The binder covers a mostly helical surface of an XRE family transcriptional regulator from Cyanophyceae, where aromatic and aliphatic side chains lie among charged ones. Every structure and binding outcome here is predicted, and none is measured.

Target, possibly a single domain of the protein: MELDEFLRHWDVSREELAFICDCSLTTVNHWFSQGVDQRIPSEKHKQRLALAHHIWTAIQTEPEYLQKLRDVYYQKRRRNPAK

Starting 94-residue minibinder: MPEEEFEFLEELLEELLERFRDPGLSREEKIRYLVNFIILYNYFLEFKYNGEIPDRVVEKIARLFEIADRVFGPGFVDFVLALVKLFYRRFRRR

Predicted starting complex, target first:
Amino acid sequence: MELDEFLRHWDVSREELAFICDCSLTTVNHWFSQGVDQRIPSEKHKQRLALAHHIWTAIQTEPEYLQKLRDVYYQKRRRNPAK
Amino acid sequence: MPEEEFEFLEELLEELLERFRDPGLSREEKIRYLVNFIILYNYFLEFKYNGEIPDRVVEKIARLFEIADRVFGPGFVDFVLALVKLFYRRFRRR
Repeated sequence: MELDEFLRHWDVSREELAFICDCSLTTVNHWFSQGVDQRIPSEKHKQRLALAHHIWTAIQTEPEYLQKLRDVYYQKRRRNPAK
Repeated sequence: MPEEEFEFLEELLEELLERFRDPGLSREEKIRYLVNFIILYNYFLEFKYNGEIPDRVVEKIARLFEIADRVFGPGFVDFVLALVKLFYRRFRRR
């Protein structure tokens, strides 16, 4: 996932980006530098951004797995209506 | 936690263990199940059953995390736990 795409979804600090990407704050600061010092995130950094996006998106929506688990629970109760 | 809820949680943990071994699930699908479990686990720890979860359930949770470490590599589960914690600190209202 590209850095600019990630930041359109998630308003995070540079320190939080360093945590997410498992890198130094200095490395993150180079992503926002202008000119010859500018660097782009590596493939490893982009994979970590994609993972964080996937996880945080799952938290924001009602997790489908939890909904399925609740449905299984209610189906068991329907099969035993005395309880 | 009522005994029915603990029994239901144990069934969920066994199902998650089976899904991690399912070759028909992609890595992304397995990650989604892990994340959903961690959200549920944090909910039970923080809001409803702080420290009162039966040992049999704790043992299954530990086993799930051990298997997840083998499937995803060492340190992955800890990173996902930290990401979930960061989300709640940064984006959830309290």

Binder helix 4 lies across target Trp10, Phe19, Ile55, Trp56 and Ile59, while helices 1 and 2 reach target Tyr65, Leu66 and Leu69. All mutations are in the binder, and each mutant is compared with the parent, the best design so far.

## Mutant 1

E15Y+R32K+R90G is predicted to impair binding. Binder Arg90 forms a salt bridge with target Glu16 and a hydrogen bond to the target's Asp11 backbone. Glycine loses both and is also a poor helix former. The new Tyr15 reaches target Tyr65, Lys32 makes no stable contact, and the pose shifts. Losing the polar anchor is a plausible cause.

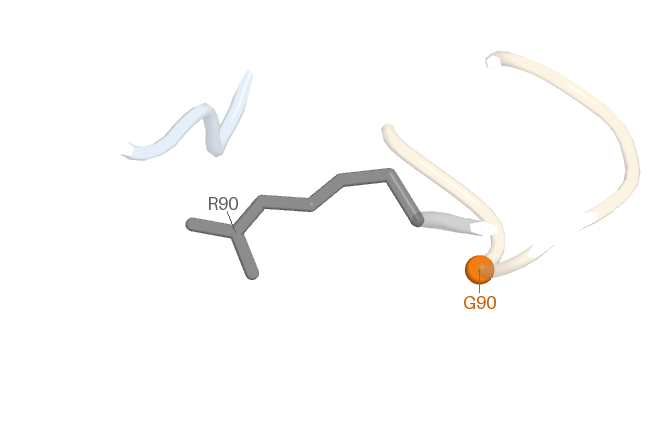
R90G, with the old binder laid onto the new pose; close-ups show old side chains gray, new ones orange and target residues blue, though none is near enough here. Here and below, any dashes link polar atoms that lie close in one sampled model; the text goes by what most predictions agree on, which may be fewer bonds.

## Mutant 2

E11S+E28R+F87L ranks far worse, with no reliable pose. In the parent, binder Phe87 rests against target Trp10, Trp56, Ile59 and Gln60, and binder Glu11 pairs with target Lys76. Leucine may cover that broad patch poorly and serine cannot form the salt bridge, but their effects cannot be separated from that of E28R.

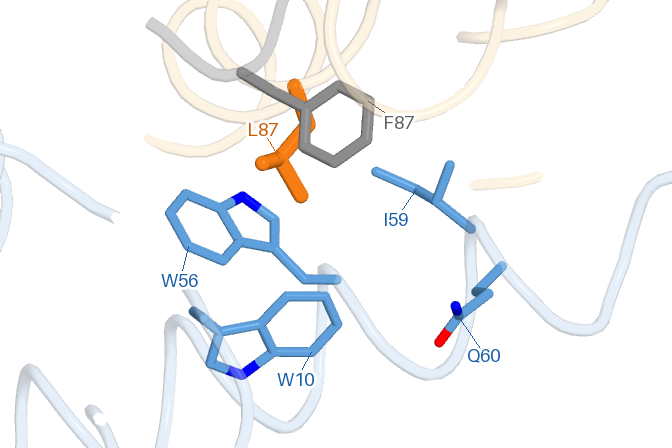
F87L with target Trp10, Trp56, Ile59 and Gln60.

## Mutant 3

Y33L+N36W+F87W is predicted to be neutral, so the parent stays. Binder Trp36 extends beyond target Tyr65 to Pro63 and Leu66, while binder Trp87 keeps most of its patch but loses target Trp10. Position 33 remains out of contact. Gains and losses may cancel.

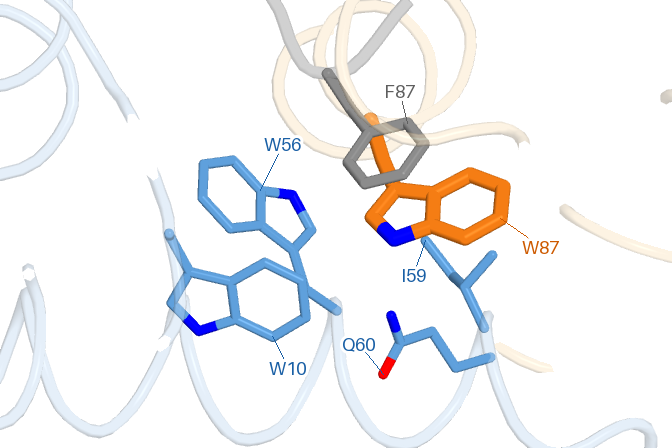
F87W beside target Trp10, Trp56, Ile59 and Gln60.

## Mutant 4

N36H+R90K comes out ahead in the prediction and becomes the parent. Binder His36 touches target Tyr65 as asparagine did, and Lys90 preserves arginine's bonds to target Glu16 and the Asp11 backbone, so either cation can serve. Binder Leu83 gains target Ile55, but such similar contacts leave the improvement largely unexplained.

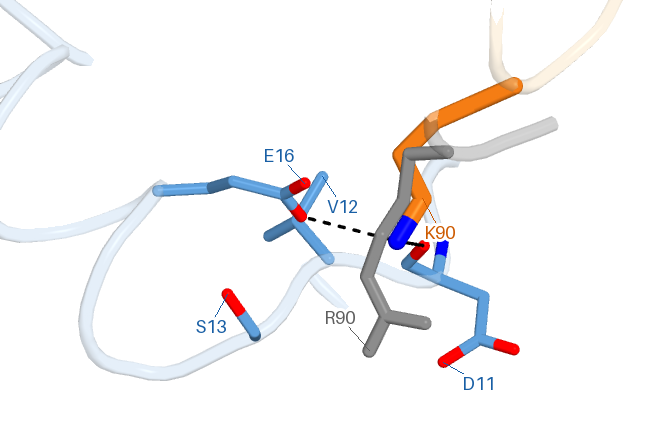
R90K with target Asp11, Val12, Ser13 and Glu16.

## Mutant 5

L12Q+L83M+F87Y scores above the parent and replaces it. Binder Met83 keeps leucine's contacts with target Phe19, Ala52, Ile55 and Trp56 and adds Ile20, suggesting that a longer, flexible chain fits this hydrophobic pocket. Tyr87 retains phenylalanine's partners, while Gln12 gives up target Leu69 and only grazes Tyr65. Binder His36 also gains a hydrogen bond to the target's Ala58 backbone.

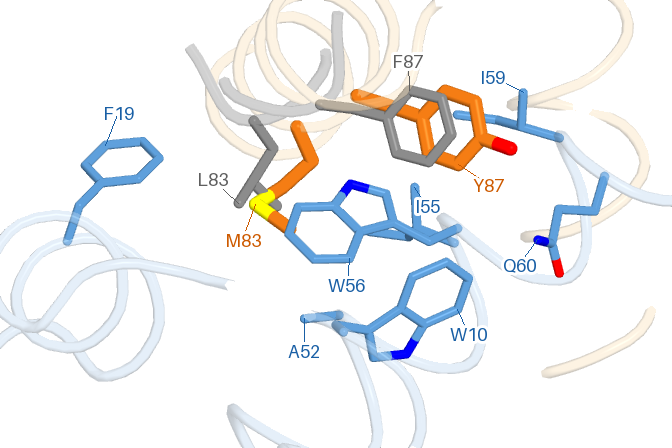
L83M and F87Y among target Trp10, Phe19, Ala52, Ile55, Trp56, Ile59 and Gln60.

## Mutant 6

E28Q+R94I ranks level with the parent and is not kept. Binder Glu28 lies against target His54 and bonds to it through the backbone, whereas glutamine hardly reaches it. Position 94 has no lasting contact either way. The His54 contact appears dispensable here.

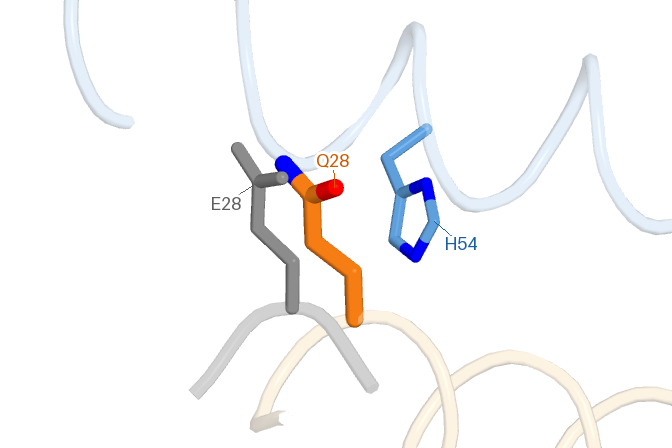
E28Q next to target His54.

## Mutant 7

E4D+F8Y+M83Y is predicted to be deleterious. Binder Tyr83 adds target Leu51 and a hydrogen bond to the Ile20 backbone but stops packing against Trp56. Nearby, binder Phe76 and Phe79 lose contacts, so the rigid ring may disturb packing that methionine allows. Tyr8 still meets target Leu69, and Asp4 stays off the interface.

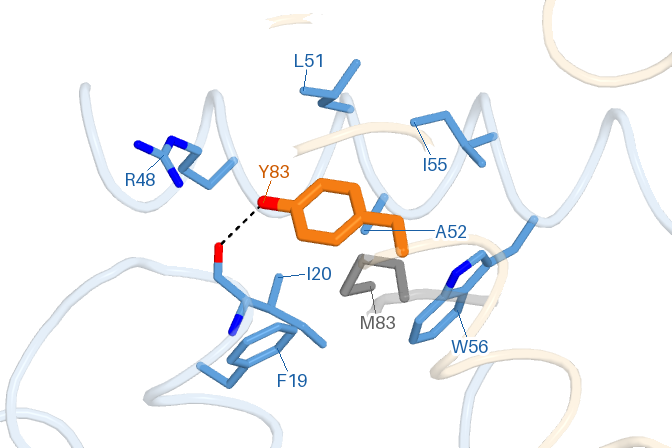
M83Y amid target Phe19, Ile20, Arg48, Leu51, Ala52, Ile55 and Trp56.

## Mutant 8

V35W+F47L comes out behind in the prediction. Binder Val35 sits against target Ile55 and Ala58; tryptophan leaves Ala58 for Leu51 and His54. The pose moves, and binder Glu28 and Ile31 lose His54, suggesting that the indole is too bulky. Position 47 has no stable contact before or after.

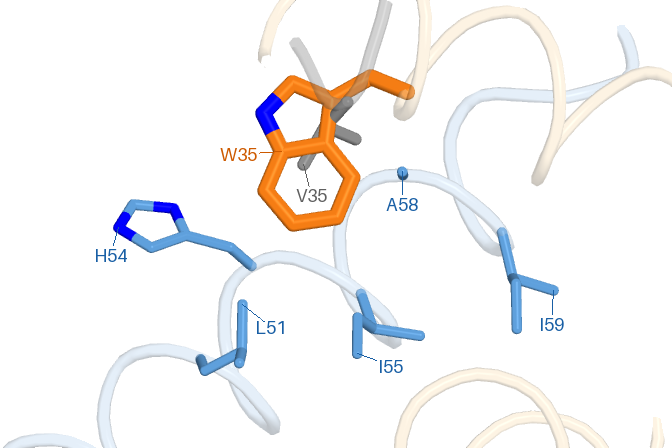
V35W with target Leu51, His54, Ile55, Ala58 and Ile59.

## Mutant 9

V35T+Y43L+L86I is predicted to improve binding and is carried forward. Binder Thr35, close to valine in size, trades target Ile55 for Ile59 while keeping Ala58. Leu43 retains target Arg70 and adds Tyr73. Ile86 keeps target Trp56 and exchanges Glu16 for Phe19, a more natural partner for an aliphatic chain. Binder Gln12 now hydrogen-bonds to target Tyr65. Any of these changes could contribute.

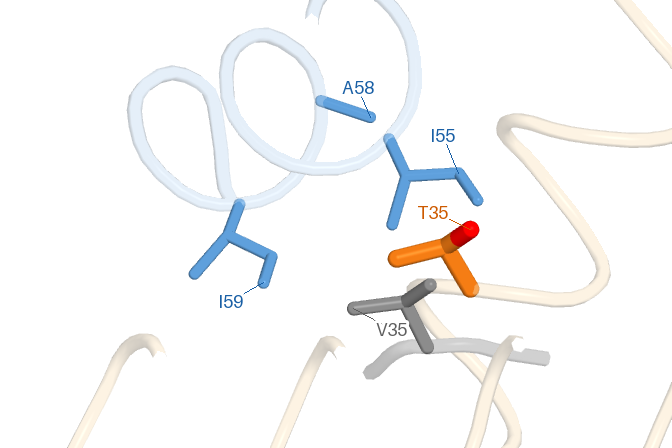
V35T beside target Ile55, Ala58 and Ile59.

## Mutant 10

M83K+R89D scores far below the parent. Binder Lys83 loses methionine's packing with target Ile20, Ala52 and Ile55 and only brushes Trp56, probably because a charge is costly to bury there. R89D removes a salt bridge to target Glu16 and reverses the charge, so both mutations may contribute. The pose also shifts.

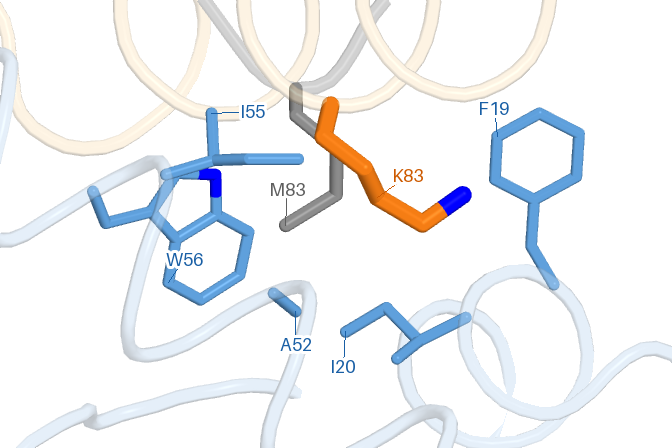
M83K with target Phe19, Ile20, Ala52, Ile55 and Trp56.

## Mutant 11

V80W+Y88R+F91I ranks much worse. Binder Tyr88 packs against target Ile59 and Arg70 and hydrogen-bonds to Glu62 and Arg70. Arginine keeps none of this, perhaps being repelled by Arg70. Ile91 holds target Trp10 and Trp56 but loses Asp11, and binder Lys90 loses its bond to that residue's backbone. Trp80, despite its size, meets only target Ile55, as valine did.

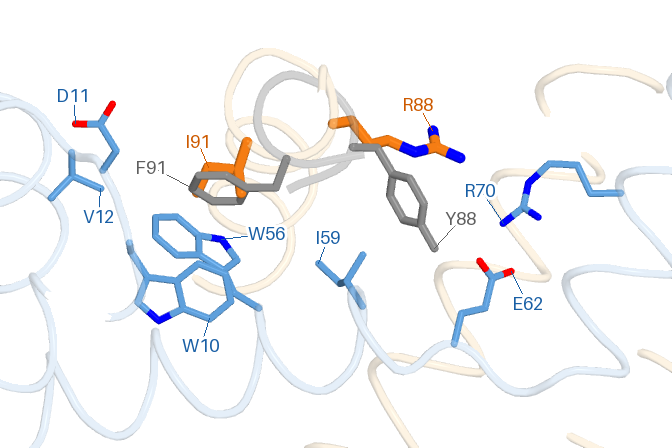
F91I and Y88R with target Trp10, Asp11, Val12, Trp56, Ile59, Glu62 and Arg70.

## Mutant 12

E5W+F79R+Y87I falls far behind in the prediction, and no dependable pose emerges. Binder Phe79 covers target Phe19, Ile20, Arg48, Leu51 and Ile55, a mostly nonpolar site whose one charge would oppose arginine. Y87I removes the ring beside target Trp10 and Trp56, and E5W removes the charge that pairs with target Lys76. Each is a plausible liability.

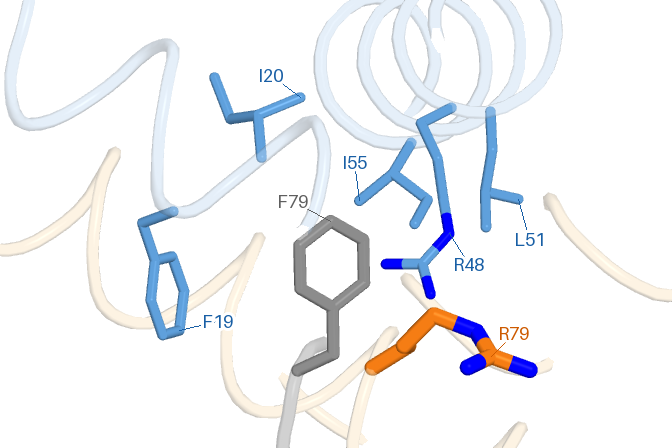
F79R with target Phe19, Ile20, Arg48, Leu51 and Ile55.

## Mutant 13

A82M+R92D scores about the same, leaving the parent in place. Binder Met82 touches target Phe19 just as alanine does. Binder Arg92 lies close to the like-charged target Arg70; aspartate removes that pairing but forms no stable contact of its own.

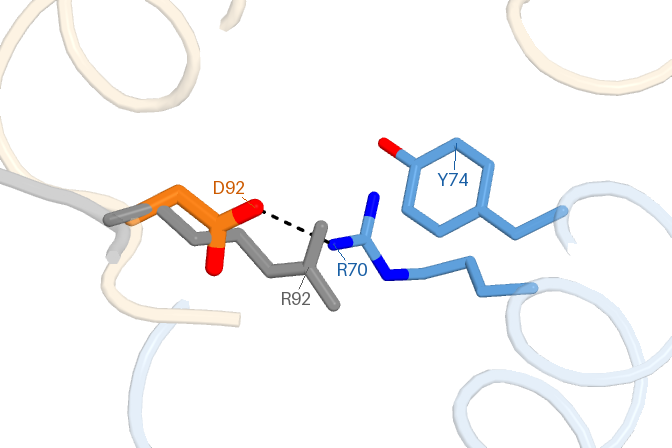
R92D near target Arg70 and Tyr74.

## Mutant 14

I31F+R93A is predicted to impair binding. Binder Phe31 still meets target His54, but the pose changes, binder Glu28 loses His54, and binder Arg32 loses target Ala58. Position 93 is out of contact in both designs, so crowding by the new ring is the likelier explanation.

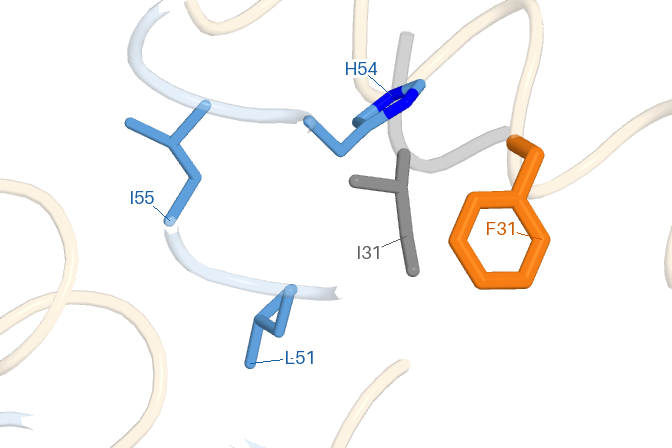
I31F beside target Leu51, His54 and Ile55.

## Mutant 15

E5A+L43I+A82L ranks worse than the parent. Binder Ala5 loses the salt bridge to target Lys76. Ile43 keeps target Arg70 but swaps Tyr73 for Leu69, and binder Phe47 loses target Tyr74 and Arg77. Branching near the backbone may fit position 43 poorly, though the lost charge could matter too. Leu82 simply retains target Phe19.

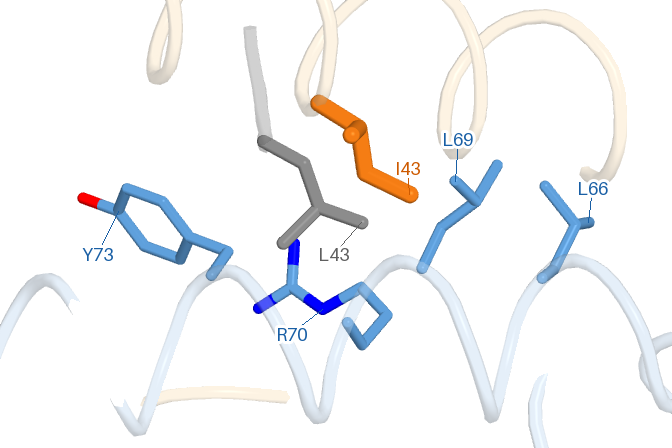
L43I with target Leu66, Leu69, Arg70 and Tyr73.

## Mutant 16

L43M+Y87F is neutral in the prediction and is not adopted. Binder Met43 adds target Leu66 and Leu69 to leucine's contacts, with no net benefit. Phe87 has the same partners as tyrosine, suggesting that the ring matters more than the hydroxyl.

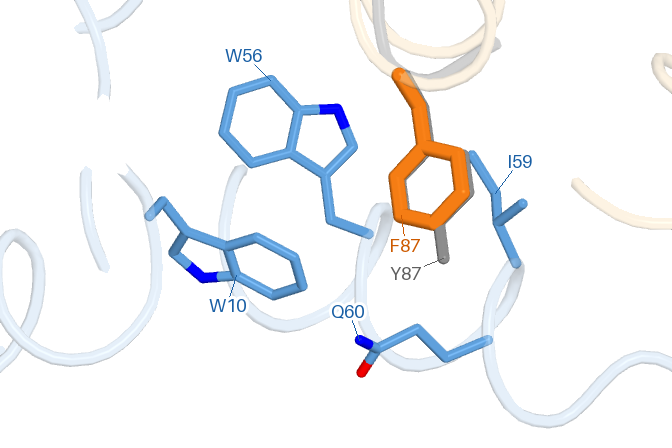
Y87F against target Trp10, Trp56, Ile59 and Gln60.

## Mutant 17

E46K+Y88F is predicted to be beneficial and becomes the parent. Binder Glu46 only skims target Tyr74 and Arg77, whereas lysine hydrogen-bonds to Tyr74 despite the nearby positive charge of Arg77. Phe88 gives up tyrosine's hydrogen bonds but still packs against target Ile59 and Arg70, so those bonds appear expendable. Which mutation drives the gain is unresolved.

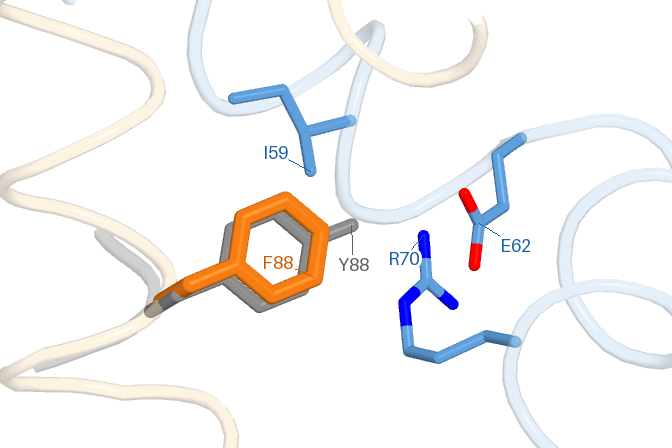
Y88F with target Ile59, Glu62 and Arg70.

## The final design

Mutant 17 is the best overall. It carries L12Q+V35T+N36H+Y43L+E46K+L83M+L86I+F87Y+Y88F+R90K, has a confidently predicted interface, and ranks far better than the starting design.

Final sequence: MPEEEFEFLEEQLEELLERFRDPGLSREEKIRYLTHFIILYNLFLKFKYNGEIPDRVVEKIARLFEIADRVFGPGFVDFVLAMVKIYFRKFRRR

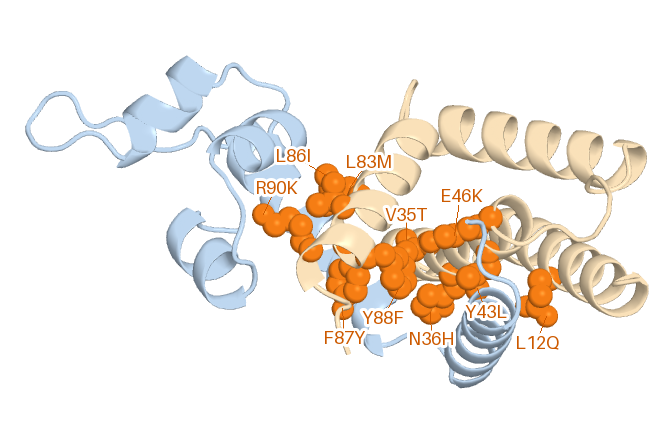
The final complex, with the target pale blue, the binder pale orange and side chains that differ from the start as orange spheres.

## What this target wants

Because mutations came in groups, these preferences are inferences. The predictions favor a hydrophobic face on binder helix 4: phenylalanine at 79 over target Phe19 and Leu51, flexible methionine at 83 between target Ile20 and Trp56, and an aromatic ring at 87 against target Trp10 and Trp56. They also favor rings at binder 88, beside target Ile59 and Arg70, and at 91, beside target Trp10. At the edge, positive side chains at binder 89 and 90 complement target Glu16.

On helix 2, the predictions favor modest size at 31 and 35, near target His54 and Ala58, histidine at 36, and leucine or methionine at 43 against target Arg70 and Tyr73. They disfavor charge at binder 79, 83 or 88, aliphatic replacements at 87, bulky rings at 31, 35 or 83, and loss of the cations facing target Glu16.